# Minibinder mutants against a Micrococcaceae histidine phosphatase family protein

The starting design is a 66-residue minibinder that lays two helices against a histidine phosphatase family protein from Micrococcaceae.

Target sequence: MGTRIALVRHGETAWNAEGRLQGQTDIPLNETGRAQARAAGKRLTEHDGGWGALVSSPLGRAVETAALIGAQLGLEAVEPVVGLQERHYGNGEGRAVVGMPRPQIDELLLSAEPEAEVVERGLAALVSLAREYPDTDLVVVAHGTLIRLVMSVLQDCSHPRLENGEIVLTDTCQLERTTARRDSAPVH

Starting binder: SEEDSRAVLGVYQGFFRRAMRKGNVELARRVATQVQRVLEEVDLAPEIRAEYEALLRAVRAWIRAQ

In silico complex, binder last:
Amino acid sequence: MGTRIALVRHGETAWNAEGRLQGQTDIPLNETGRAQARAAGKRLTEHDGGWGALVSSPLGRAVETAALIGAQLGLEAVEPVVGLQERHYGNGEGRAVVGMPRPQIDELLLSAEPEAEVVERGLAALVSLAREYPDTDLVVVAHGTLIRLVMSVLQDCSHPRLENGEIVLTDTCQLERTTARRDSAPVH
Amino acid sequence: SEEDSRAVLGVYQGFFRRAMRKGNVELARRVATQVQRVLEEVDLAPEIRAEYEALLRAVRAWIRAQ
């Protein structure tokens, strides 16, 4: 089984409520987002405790979510990990995409960070954290797209969109299998 | 709430202490940016606002001294 890793999507921001892509644009939590962060922390206490380290993306909305979770868990967040930042959306940052046809979204995001790069840095960040905190159950606060893409690779199937404040679980065993598989993959 | 704002303040204060300990100017700049964003976007009680403002001043002063 390995040690647990809880991936938490940060709480709601004004741009979430407006359907606007945020990426690496730094928008703080709204009141709903703060309530979601507290609720996520409470749910984590109900997982039989034992969480030993709390980490976040450096973006303010993730830092604030981690602060509120930490208050519930009695944990202080460690230095943020840059590799956990949301997908950079390039020209898409700030744009409302709700109801936009997929081809228009695709064109808007031509300058966005490739999804493969988000996966690579997200997995690398988790591997590094697992090595730094051996035998330690981790709470990792990050972002919707990053978590969805990483979970899809860990599960080897498409993961659904996460809600703000949602917790998804994985473990170091699944992480190790996935990285071993990717390191052994045939190349041209 | 006041409790939420204090928890978040504590985290930024911790990051600033780590930045000073390690000479990490980039972390300090992130703290300054994020604290300024909170001051601009969040409705803070006056005494808590004053603490955030004091932190921002301290972070900026430290950055300038580097």

Binder helix 1 runs from target R38, past V63, E64, A67 and L68 on a target helix, to the loop holding V78 and P80. Helix 2 meets the target around D26, P28, P58 and G60. All structures and binding changes here are computed, not measured. Each mutant is built from and compared with the incumbent, the best design so far.

## 1. V8K

Binder V8, in helix 1, rests against target E64. With lysine here, predicted affinity falls sharply. The mutant cannot be placed reliably on the target; a long, charged side chain may not fit, despite the nearby glutamate.

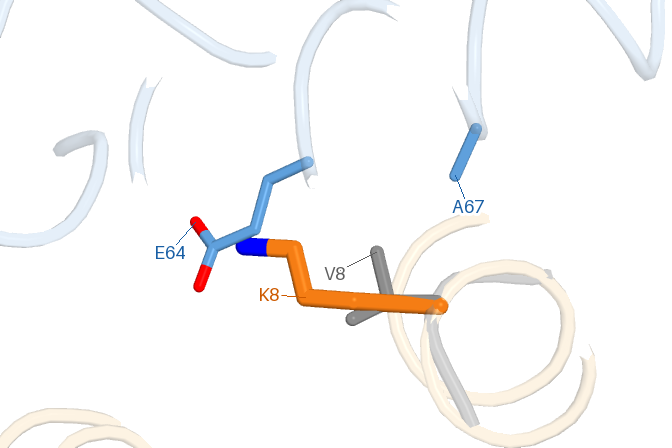
V8K laid onto the earlier design's pose, with the old side chain gray, the new one orange, and target E64 and A67 blue. Here and below, any dashes link polar atoms that lie close in one sampled model; only those that persist from model to model count as bonds in the text.

## 2. G14R

Binder G14, in helix 1, has no stable contact with the target. Arginine is predicted to be beneficial, and G14R joins the incumbent. The new side chain forms a salt bridge with target E76, though the gain may simply come from replacing a flexible glycine within a helix.

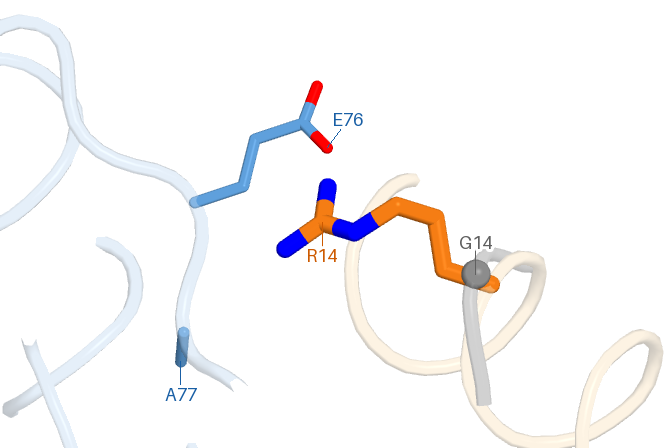
G14R beside target E76 and A77.

## 3. E41R

In helix 2, binder E41 lies against target P28. The calculation strongly disfavors arginine. No dependable bound structure emerges, so the cause is uncertain; the larger, positive side chain might crowd the site or repel target R34.

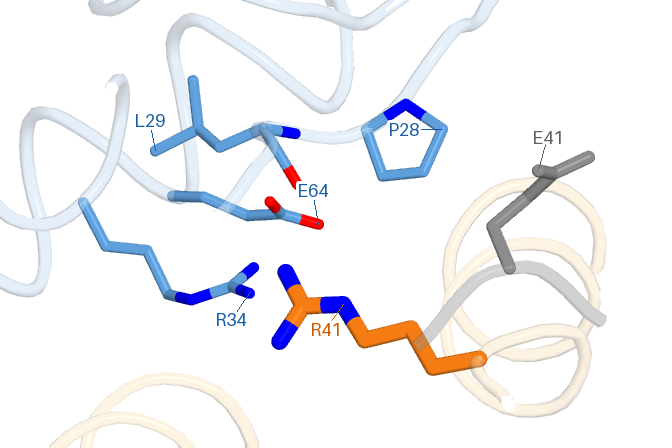
E41R overlaid on the earlier design's pose, near target P28, R34 and E64.

## 4. Q34L

Binder Q34, in helix 2, hydrogen-bonds to target D26 and the P58 backbone, and touches G60. The leucine mutant is predicted to bind worse. Leucine contacts target D26 and G60 but can make neither hydrogen bond, a likely cost in this polar site.

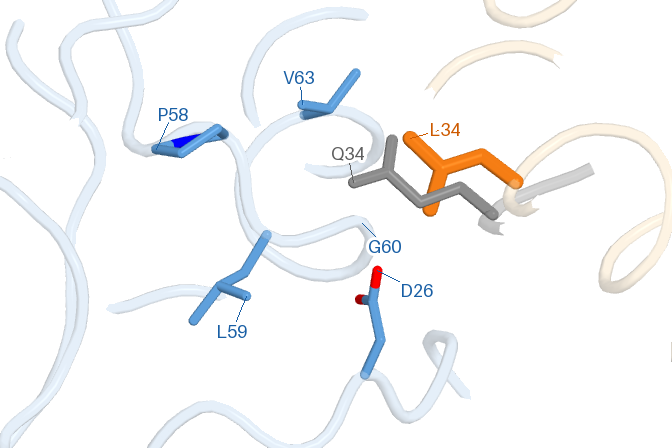
Q34L with target D26, P58 and G60.

## 5. R37K

Binder R37, a turn further along, donates a hydrogen bond to the backbone of target D26. Lysine is predicted to be neutral, and the incumbent keeps arginine. Lysine only grazes target D26 and P28, suggesting that the hydrogen bond contributes little.

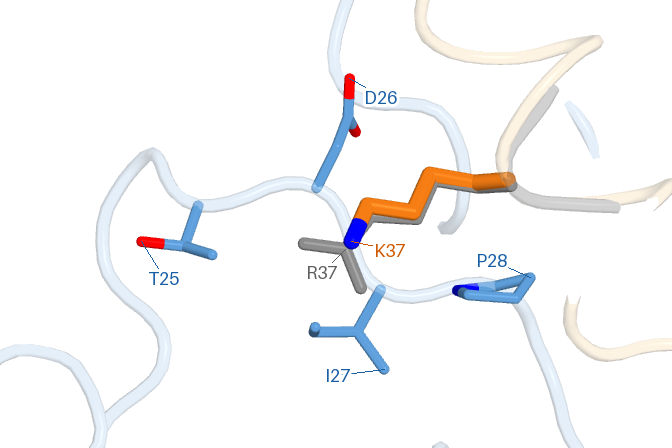
R37K beside the target loop from T25 to P28.

## 6. Q34Y

Tyrosine replaces the binder glutamine that links target D26, P58 and G60. This is computed to be unfavorable. The ring lies against target P28 and G60 and hydrogen-bonds to E64, while binder R18 gains a salt bridge with target E79. These contacts apparently cannot replace glutamine's fit between D26 and P58.

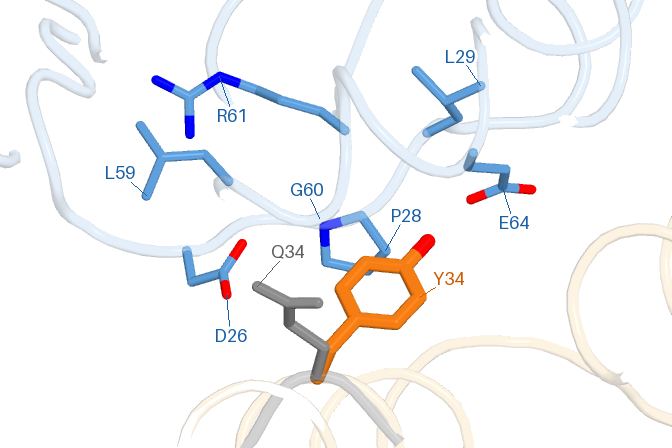
Q34Y among target D26, P28, G60 and E64.

## 7. R30H

Binder R30, in helix 2, leans on target P58. Predicted affinity falls with histidine. It keeps that contact and adds a hydrogen bond to the P58 backbone, but binder Q34 loses its own bond there and its contact with target G60. Binder D4 also parts from target R34. Histidine may gain its bond at Q34's expense.

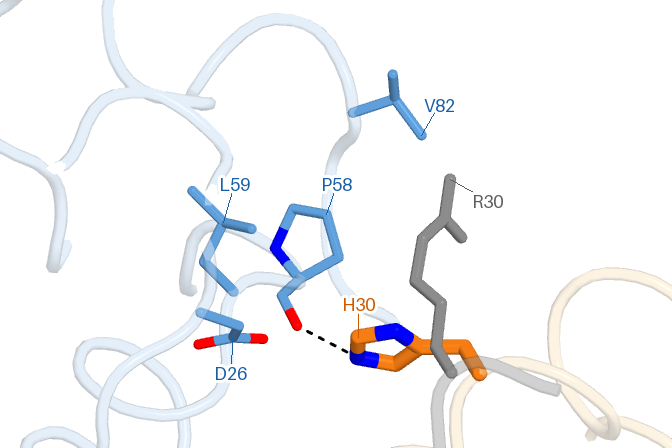
R30H near target D26, P58 and V82.

## 8. R37Y

Tyrosine takes the place of binder R37, which bonds to the target D26 backbone. The mutation is predicted to be deleterious. The ring settles against target D26 and P28, and binder K22 loses a salt bridge with target E79. Since lysine is tolerated, the rigid ring or lost charge is a likelier cause than the missing hydrogen bond.

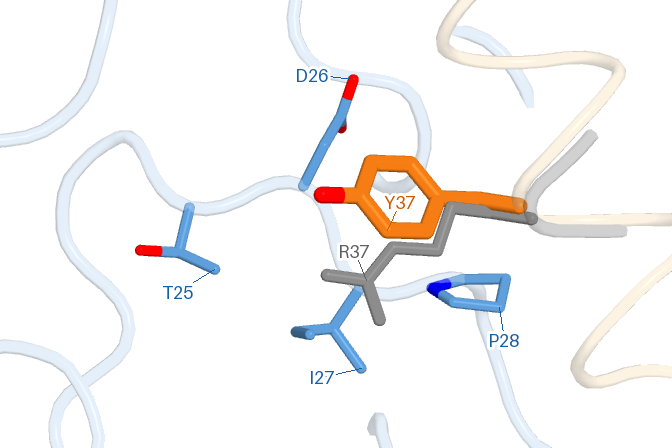
R37Y with target D26, I27 and P28.

## 9. R30K

Binder R30, in contact with target P58, becomes lysine. This mutant is predicted to bind far worse. Its placement is too uncertain to read contacts from, but positive charge alone seems insufficient here; arginine's reach or its flat guanidinium group may matter.

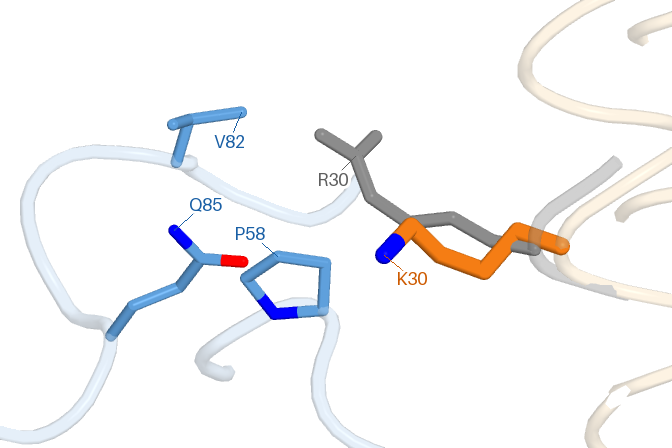
R30K with target P58, V82 and Q85.

## 10. A7I

Binder A7, in helix 1, only brushes target A67 and L68. With isoleucine, predicted affinity rises substantially, and A7I is carried forward. The larger side chain sits against target A67, L68 and A71, probably covering a nonpolar patch that alanine leaves open. The backbone of binder S1 also gains a hydrogen bond to target E31, although binder D4 comes close to that like charge.

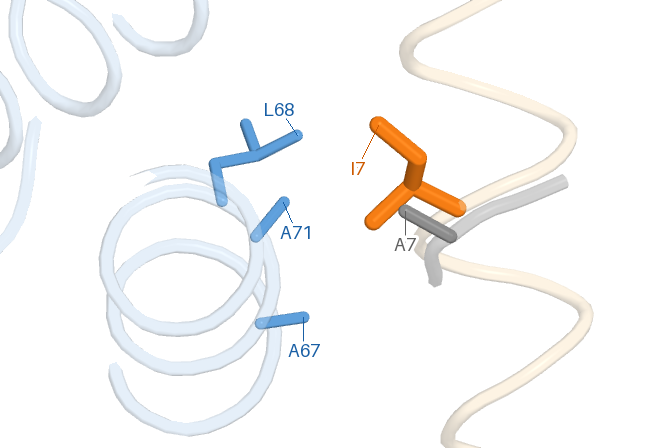
A7I facing target A67, L68 and A71.

## 11. V11F

One helical turn along, binder V11 touches target A67. Phenylalanine is disfavored by the calculation. It reaches target A66 and A77 as well as A67, so the contacts do not explain the result; the ring may be too bulky for close helix packing.

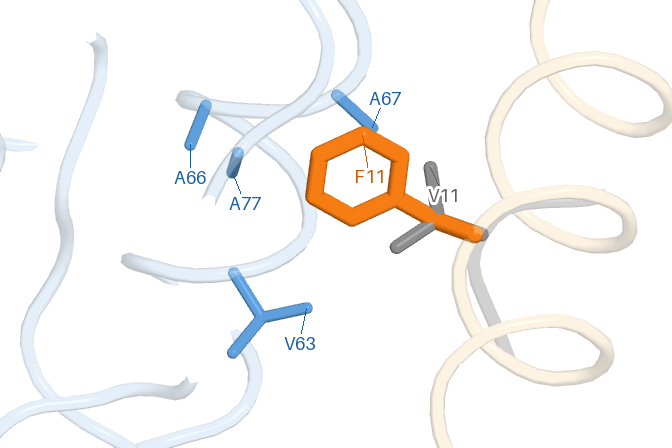
V11F among target V63, A66, A67 and A77.

## 12. R14V

In the incumbent, binder R14 forms a salt bridge with target E76 and a hydrogen bond to the A77 backbone. Valine leaves predicted affinity about the same, so arginine stays. Valine makes no lasting target contact, which suggests that the earlier gain owes more to removing glycine than to the salt bridge.

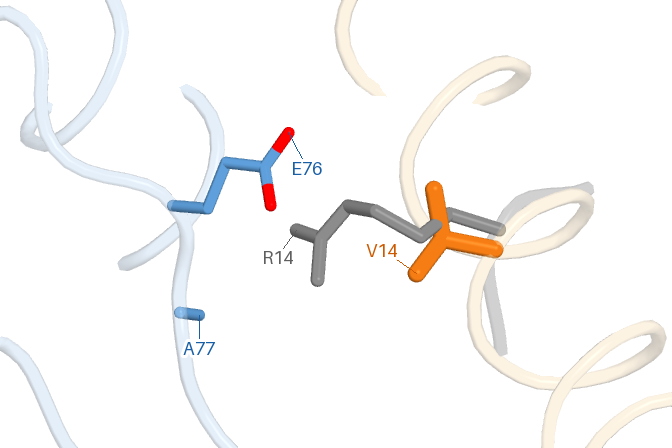
R14V next to target E76 and A77.

## 13. V8I

Isoleucine adds one carbon to binder V8, which contacts target E64. The mutant is predicted to bind better and becomes the incumbent. I8 touches both target E64 and L68, and binder S5 gains a hydrogen bond to target R34. A modest nonpolar extension seems to suit a space that lysine does not.

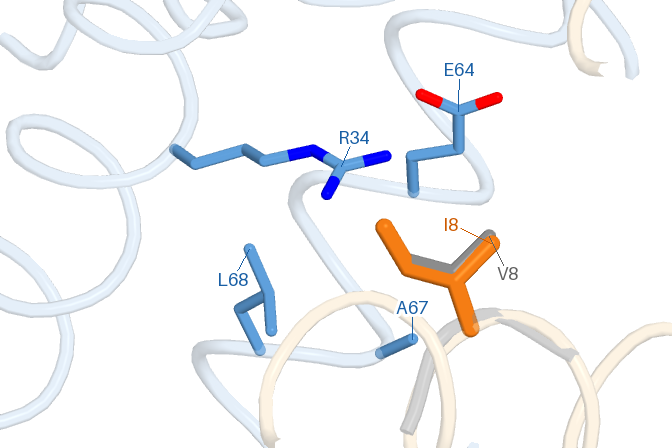
V8I with target R34, E64 and L68.

## 14. Q34R

Arginine replaces binder Q34, the hydrogen-bond partner of target D26 and P58. Predicted affinity falls. Arginine keeps the P58 backbone bond and forms a salt bridge with D26, while binder I8 and V42 gain contact with target R34. However, binder Y12, N24 and R30 lose contacts with target V63, E79 and P58, respectively. The longer side chain may shift the whole binder.

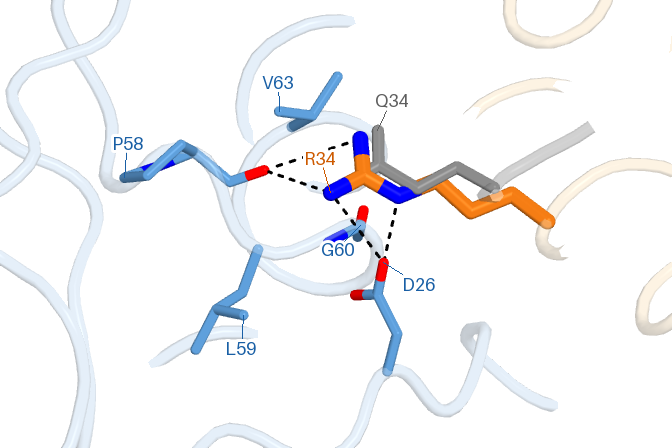
Q34R near target D26, P58, G60 and V63.

## 15. F15N

Binder F15, in helix 1, lies against target V63 and P80. Asparagine is computed to be favorable, and the mutation is kept. N15 retains only the P80 contact. Binder V11 now reaches target V63, binder I8 meets target R34, and binder R18 bonds to the target A77 backbone, while binder N24 loses its bond to target E79. Removing the ring may let helix 1 seat more closely.

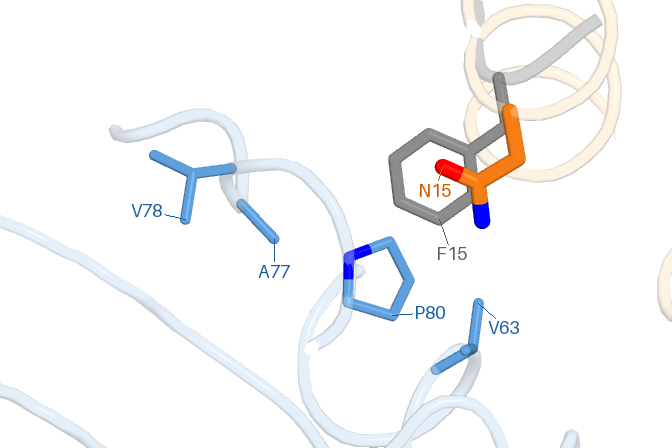
F15N among target V63, A77, V78 and P80.

## 16. E41A

Alanine shortens binder E41, which rests on target P28. The change is predicted to be neutral and is not retained. Alanine hardly reaches P28, so that contact looks dispensable, and arginine's earlier penalty probably reflects its own size or charge.

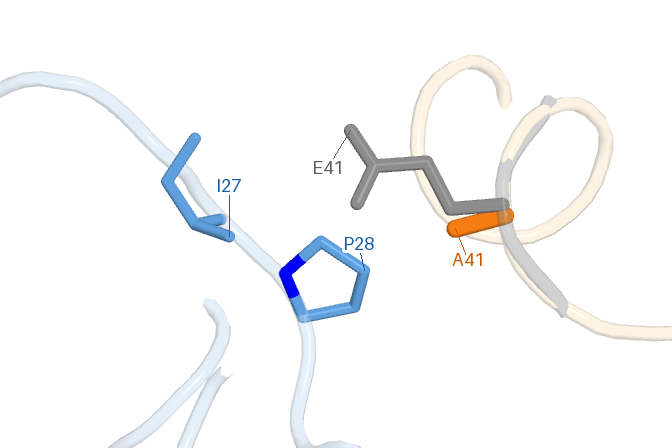
E41A beside target I27 and P28.

## 17. R18I

Binder R18, in helix 1, bonds to the target A77 backbone and lies along V78 and E79. Predicted affinity is essentially unchanged with isoleucine, and the incumbent stands. I18 touches only target E79, but binder R14 picks up the A77 bond, which may compensate.

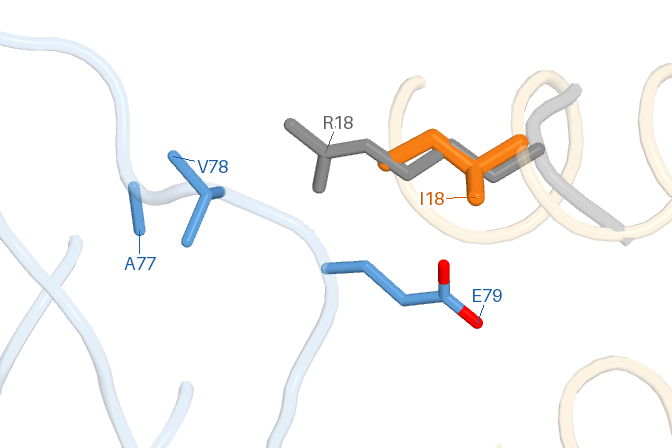
R18I alongside target A77, V78 and E79.

## The final design

The best design carries A7I, V8I, G14R and F15N, and is predicted to bind far better than the start.

Final binder: SEEDSRIILGVYQRNFRRAMRKGNVELARRVATQVQRVLEEVDLAPEIRAEYEALLRAVRAWIRAQ

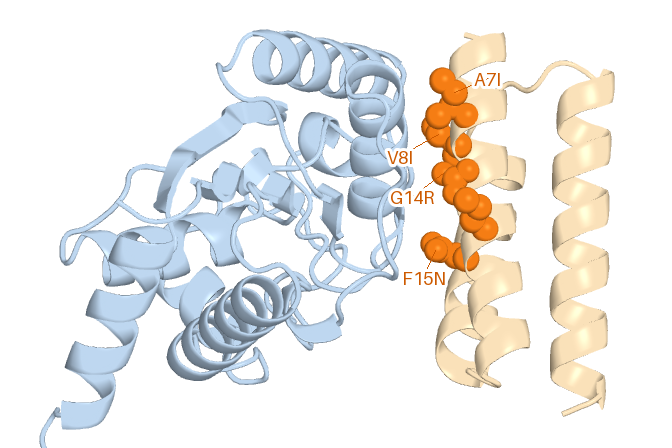
The final complex, with the target pale blue, the binder pale orange, and side chains that differ from the start as orange spheres.

## What this target wants

On binder helix 1, the predictions favor medium-sized aliphatic side chains against the target helix spanning V63 to A71. Isoleucine at 7 gives the largest predicted gain, isoleucine at 8 adds to it, and valine is preferred to phenylalanine at 11. Asparagine is likewise preferred to phenylalanine at 15. Position 14 appears to benefit from replacing glycine, while the arginine contacts at 14 and 18 are individually replaceable.

On helix 2, the predictions favor arginine at 30, against target P58, and glutamine at 34, bridging target D26 and the P58 backbone. Binder position 37 tolerates lysine, and 41 tolerates alanine.

The calculations argue against lysine at 8, lysine or histidine at 30, leucine, tyrosine or arginine at 34, tyrosine at 37, and arginine at 41. They also show that an extra local contact is no assurance of better predicted binding, particularly when contacts elsewhere are lost.